A proline in a surface loop marks the site that a nanobody (VHH) faces on this target, a rhodanese-like domain-containing protein from Pseudomonadota. All structures here are predicted, and every effect on binding is a computational judgement of the modelled interface, not a measurement.

Target sequence: MKRSITPSELAKRLETGGAPLILDVRRTEDAQADPSQVPGAEGRDPTEAEVWAAELPPDREVVIYCKHGRSISNTVLETLQARGVNACFIEGGLTAWNEAADDKPHVEKS

Starting nanobody: QVQLVESGGGLVQAGGSLRLSCAASGSPLSIYAVGWYRQAPGKQRELVAAIGSGWPNNYADSVKGRFTLSRDNAKNTVYLQMNSLKPEDTAVYYCNVKGRRDYWGQGTQVTVSS

Structure prediction before any mutation:
Amino acid sequence: MKRSITPSELAKRLETGGAPLILDVRRTEDAQADPSQVPGAEGRDPTEAEVWAAELPPDREVVIYCKHGRSISNTVLETLQARGVNACFIEGGLTAWNEAADDKPHVEKS
Amino acid sequence: QVQLVESGGGLVQAGGSLRLSCAASGSPLSIYAVGWYRQAPGKQRELVAAIGSGWPNNYADSVKGRFTLSRDNAKNTVYLQMNSLKPEDTAVYYCNVKGRRDYWGQGTQVTVSS
Repeated sequence: MKRSITPSELAKRLETGGAPLILDVRRTEDAQADPSQVPGAEGRDPTEAEVWAAELPPDREVVIYCKHGRSISNTVLETLQARGVNACFIEGGLTAWNEAADDKPHVEKS
Repeated sequence: QVQLVESGGGLVQAGGSLRLSCAASGSPLSIYAVGWYRQAPGKQRELVAAIGSGWPNNYADSVKGRFTLSRDNAKNTVYLQMNSLKPEDTAVYYCNVKGRRDYWGQGTQVTVSS
């Protein structure tokens, strides 16, 4: 599995069924600053990834995300992959997911 | 498509309580993070409280200890219990479901008299 999935690729997966297990691995302060979540996502503390990774359903595809898709997502991904979990992260994180709805044509002003 | 309807607003004296409801149809609220926002005349809309999945409820500092969020999945409704109300809580309160699409209710007026 590729290390990352774009917001557009994930959106297509959600529309066609067979949605992956989506985990919100933002730090608490980032989740408090932006309470939005990808629909169906469950929050998981990234510092406890070793613990909750053992509880994941076997053979389920997993998509994780943090705020920007950088250090936290990479660290958590490495933990999941070391346990054989089929996982990737959202490229650009929640920020990119929220902006991906901006696929409308240019809106003319006045 | 998700429709949100707020209710429970009204006029209340300072120190009083109100419970706002955000009832949804079209989709289960359980899959969404749900937020309450408020907007006073001449001010920007501000986040009051939010409830997500797998995270503690989030409260603005100005309402911590006075407001409590809860969710009733069987009724597809989110509640905002507002206690110890102050005149500065006067605003239109909106519920919002955020994610790929933003869904907003029509708002409910809360007026707190001194």

Residues are numbered sequentially along each chain, not by an antibody scheme. The proline is target P35, and the starting nanobody rests framework residue L47 and CDR2 residue A50 against it. Each round makes one swap in the nanobody and compares the result with the running best, initially the starting design.

## Round 1: A33G

Predicted affinity falls with A33G. In CDR1, A33 lies against target S36 and Q37, whereas the glycine variant cannot be placed with confidence. Losing the methyl group may remove useful packing and loosen the backbone.

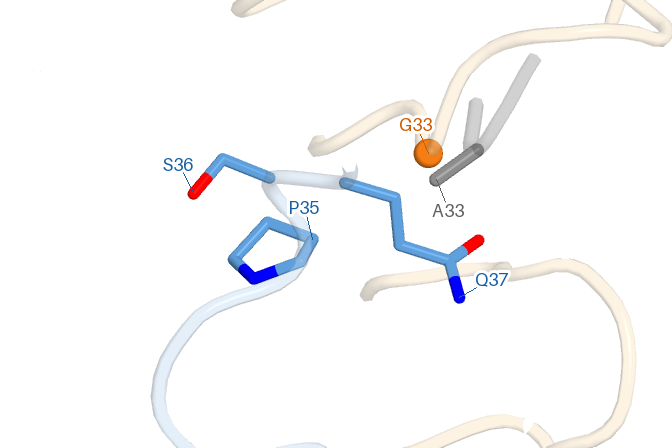
A33G near target P35, S36 and Q37, with the old side chain in gray, the new one in orange and target residues in blue. Only one of the repeated predictions is pictured each time, with dashes for its possible hydrogen bonds; the description keeps to bonds found in a majority of the models.

## Round 2: W55Y

W55Y, in CDR2, is predicted to be tolerated, with no clear gain. The tryptophan hydrogen-bonds to target D24 and packs against D24, R26, A31, G43 and R44. Tyrosine keeps the D24 bond and adds bonds to the backbone of D24 and R26, but gives up packing on R26 and R44, while binder N58 stops packing on target Q32. Gains and losses may cancel, and the starting design remains the running best.

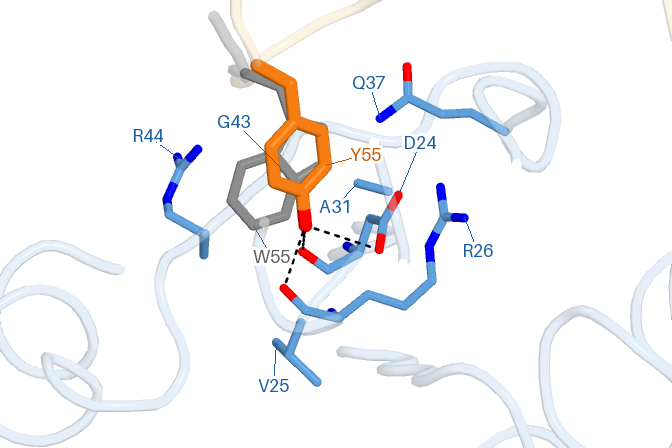
W55Y with target D24, R26, A31, G43 and R44.

## Round 3: G54Y

The calculation strongly disfavors G54Y. This CDR2 glycine only grazes target E42 and G43, and with tyrosine there is no reliable model of the complex. The loop may have little room here, or need a backbone shape that glycine adopts most easily.

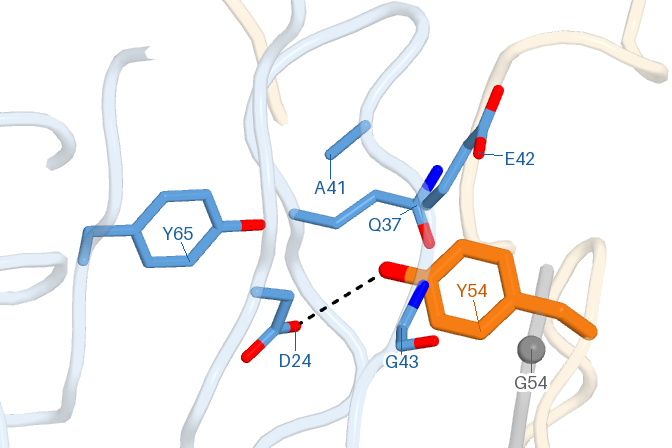
G54Y with target D24, Q37, E42 and G43.

## Round 4: S53Y

Computed binding goes down sharply with S53Y. In CDR2, S53 hydrogen-bonds to target E42, while its backbone bonds to Q37 and to the backbone of G43. The tyrosine variant yields no trustworthy pose, so contacts cannot show what it disturbs.

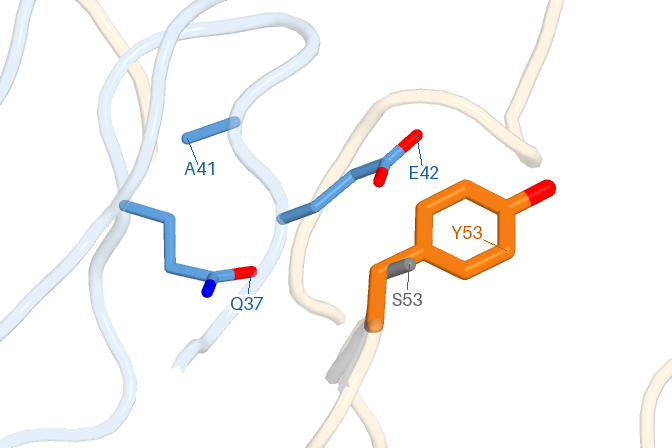
S53Y beside target Q37, A41 and E42.

## Round 5: N58D

N58D is predicted to be highly damaging. N58, in CDR2, packs on target Q32 and hydrogen-bonds to its backbone; with aspartate, the binder's position becomes uncertain. Aspartate has a similar shape but is negatively charged and lacks the amide NH₂, so it probably cannot supply the hydrogen that a backbone carbonyl accepts.

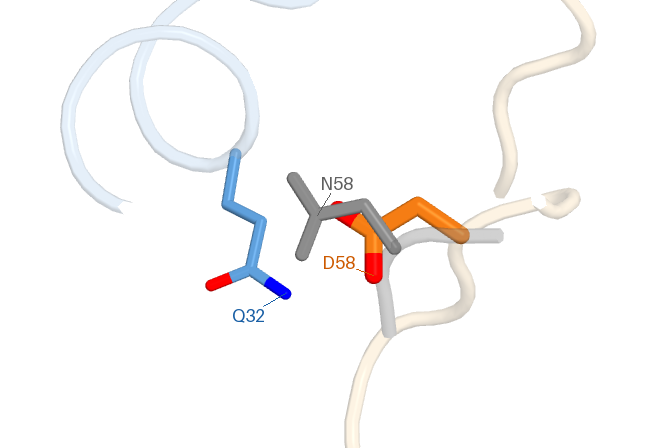
N58D next to target Q32.

## Round 6: A33V

With A33V, predicted affinity falls steeply. Alanine's packing on target S36 and Q37 gives way to a complex that cannot be modelled confidently. A branched side chain may be too wide for a spot so close to the target loop.

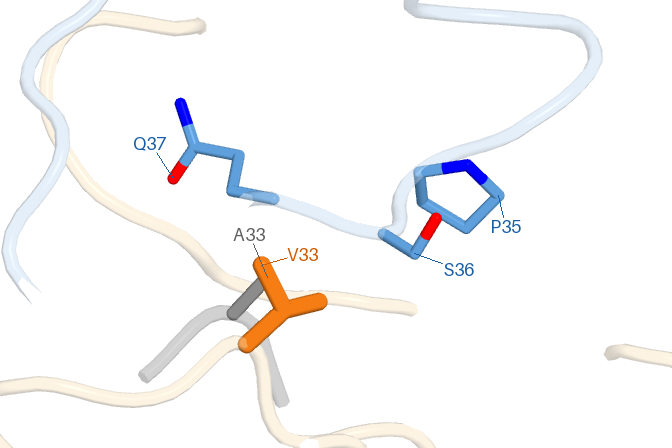
A33V facing target P35, S36 and Q37.

## Round 7: S53N

S53N is favored by the calculation. Asparagine preserves the backbone hydrogen bonds to target Q37 and G43, and packs against E42 where serine formed a hydrogen bond. That side-chain bond thus appears dispensable, although the contacts do not clearly explain the gain. The N53 variant becomes the running best.

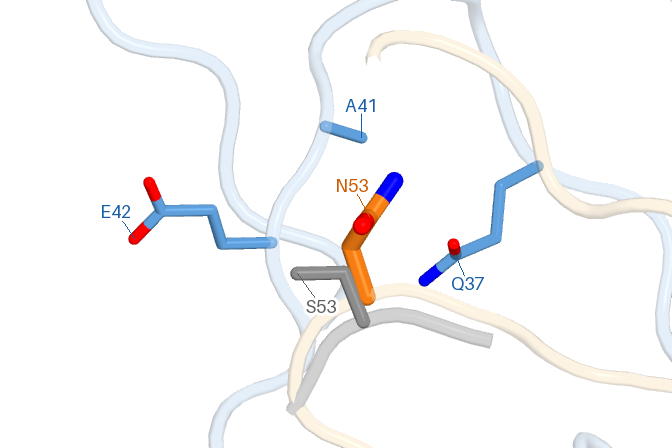
S53N beside target Q37, A41 and E42.

## Round 8: G52M

Computed binding goes up with G52M. The CDR2 glycine makes only glancing contact with target Q37, whereas methionine packs against A31, P35 and Q37. Nearby, binder W55 packs on target R26 and T28 and leaves R44. A flexible, nonpolar chain plausibly fills space that glycine leaves empty beside the proline. M52 joins N53 in the running best.

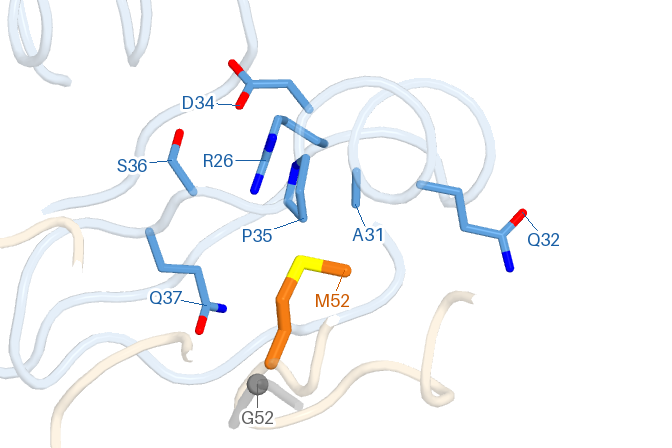
G52M among target A31, Q32, P35 and Q37.

## Round 9: M52W

M52W is heavily disfavored by the calculation. Tryptophan still touches target A31 and P35 but loses methionine's contact with Q37. Binder A33 also loses Q37, and W55 loses both its hydrogen bond to target D24 and its packing on T28. The rigid double ring seems too bulky to fit without displacing its neighbors.

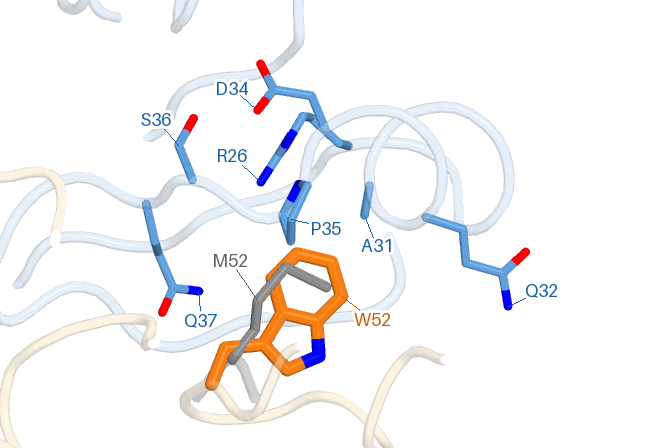
M52W among target A31, Q32, P35 and Q37.

## Round 10: M52Q

Predicted affinity falls with M52Q. Glutamine hydrogen-bonds to the backbone of target A31, D34 and P35 and still packs on P35. Methionine's packing on A31 and Q37 disappears, as does that of binder W55 on target R26. Burying an amide costs it its bonds to water, and the new bonds apparently do not make up for that and the lost packing.

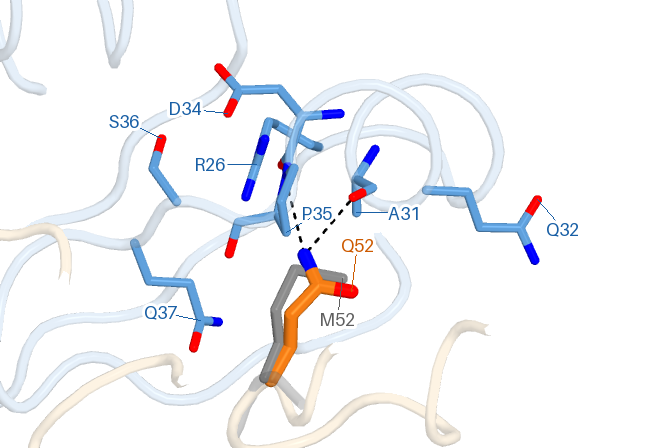
M52Q with target A31, D34, P35 and Q37.

## Round 11: A33M

The swap A33M is predicted to be severely damaging. Methionine reaches target P35 but abandons the S36 and Q37 contacts that alanine makes. The longer chain probably cannot occupy alanine's place and alters how CDR1 sits on the loop.

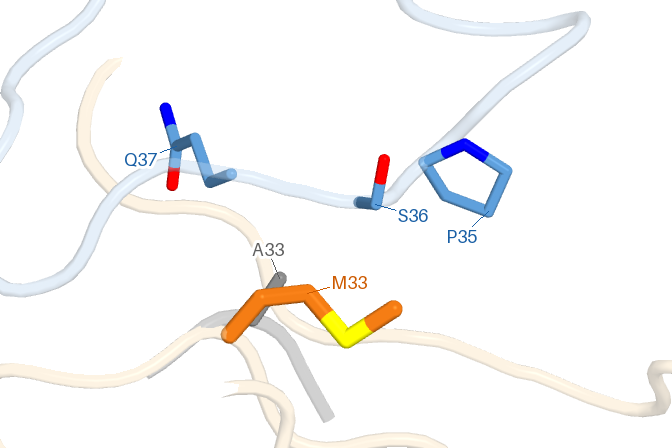
A33M facing target P35, S36 and Q37.

## Round 12: G54D

Computed binding goes down with G54D. Where glycine brushes target E42 and G43, aspartate packs on G43 and bonds to its backbone, and binder R100 gains a salt bridge to target E15. However, binder N53 loses its own backbone bond to G43 and its packing on E42, and W55 slips off target R26. As with tyrosine, adding a side chain here seems to upset the fit of CDR2.

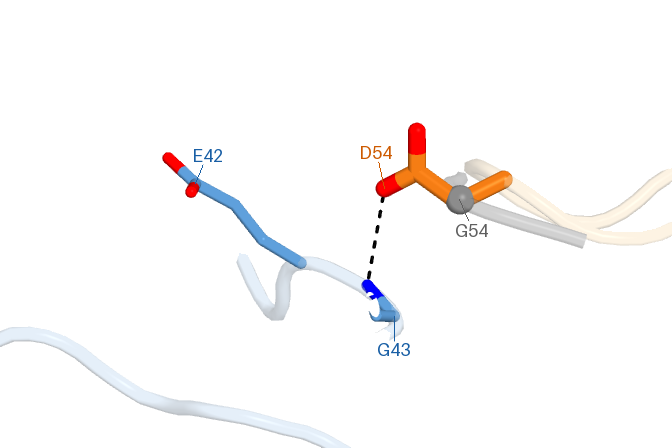
G54D beside target E42 and G43.

## Round 13: W55Y

W55Y, now on a binder carrying S53N+G52M, is predicted to be advantageous. Tyrosine retains tryptophan's hydrogen bond to target D24 and its packing on D24, T28, A31 and G43, and trades packing on R26 for bonds to the backbone of D24 and R26. Unlike in round 2, the ring touches T28, there is no R44 contact to lose, and N58 keeps its packing. The altered surroundings may be why the same swap now helps. Y55 enters the running best.

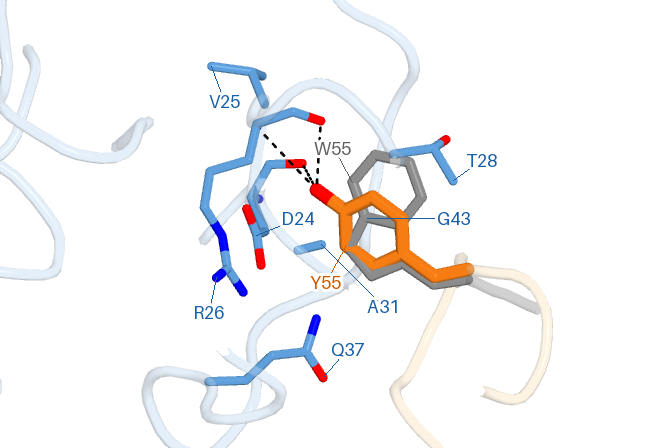
W55Y with target D24, R26, T28, A31 and G43.

## Round 14: I31L

Predicted affinity hardly changes with I31L. Both residues link CDR1 to target G40 through a backbone-to-backbone hydrogen bond. Leucine adds packing on G40, and binder M52 picks up target Q32, without evident benefit. The main contact here probably depends little on side-chain shape, and the running best keeps I31.

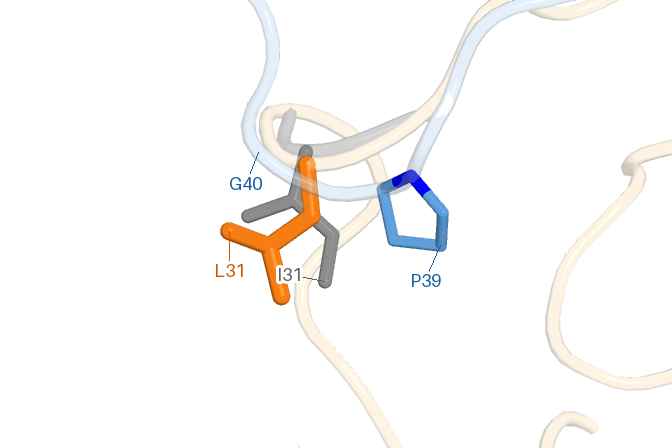
I31L near target P39 and G40.

## Round 15: A33L

A33L is strongly disfavored by the calculation. Leucine keeps alanine's contacts with target S36 and Q37 and adds P35, but binder A50 loses P35 and M52 loses Q37. The extra bulk seems to come at its neighbors' expense, consistent with the valine and methionine results.

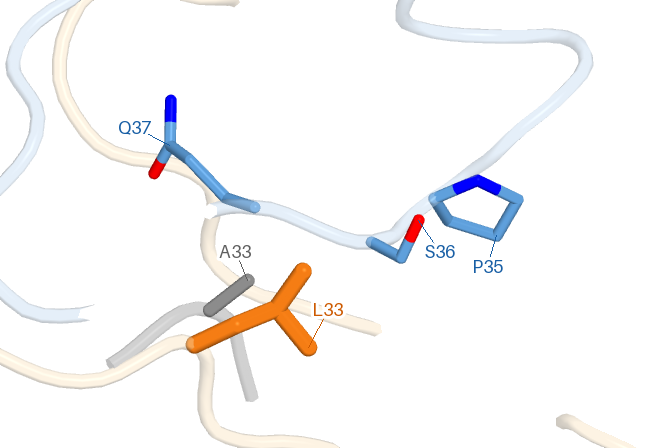
A33L facing target P35, S36 and Q37.

## Round 16: N53F

The calculation is indifferent to N53F. Like asparagine, phenylalanine packs on target E42 and keeps the backbone bonds to Q37 and G43. A ring can therefore fit here, so size alone is unlikely to explain round 4; tyrosine's hydroxyl or the earlier CDR2 sequence could be responsible. N53 stays in the running best.

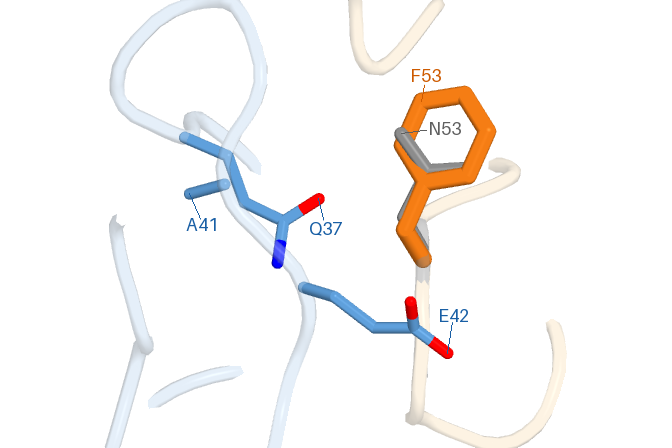
N53F beside target Q37, A41 and E42.

## Round 17: G99N

Predicted affinity rises with G99N. In CDR3, glycine only skims target P39, W97 and A101, while asparagine packs on P39 and hydrogen-bonds to W97. Binder R100 gains a bond to the W97 backbone and leaves target A11; binder I31 and M52 add packing on target G40 and Q32, respectively. The small polar side chain likely anchors CDR3 more firmly, and N99 is carried forward.

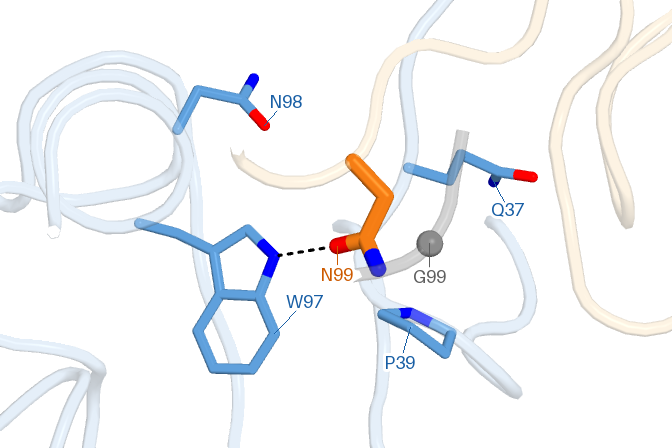
G99N with target Q37, P39, W97 and N98.

## The resulting design

The overall best design carries G52M+S53N+W55Y+G99N. Its interface is modelled with confidence, and its computed binding is far above that of the start.

Final nanobody: QVQLVESGGGLVQAGGSLRLSCAASGSPLSIYAVGWYRQAPGKQRELVAAIMNGYPNNYADSVKGRFTLSRDNAKNTVYLQMNSLKPEDTAVYYCNVKNRRDYWGQGTQVTVSS

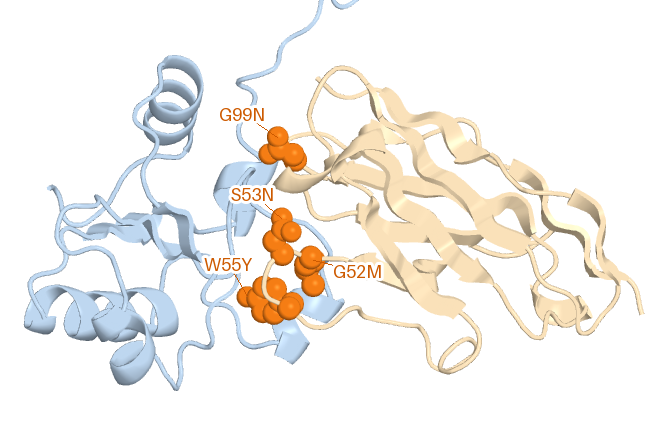
The whole final complex, with the target in pale blue, the binder in pale orange and side chains that differ from the start as orange spheres.

## What the target wants

The predictions favor an interface led by CDR2, with binder L47, A50 and M52 gathered on target P35. Position 52 does best with flexible, nonpolar methionine, ahead of glycine, glutamine or tryptophan. Position 55 suits an aromatic residue that can hydrogen-bond to target D24, with tyrosine preferred once M52 and N53 are present. Binder positions 31 and 53 bond to the target through their backbones, accepting isoleucine or leucine at 31 and asparagine or phenylalanine at 53. Asparagine is favored at 58, facing the target Q32 backbone, and at 99, against target P39 and W97.

The calculations argue for keeping alanine at 33, where both smaller and larger residues fare worse, and glycine at 54. They also advise against tyrosine at 53 and aspartate at 58, at least in the starting sequence, and against new contacts that displace those of neighboring residues.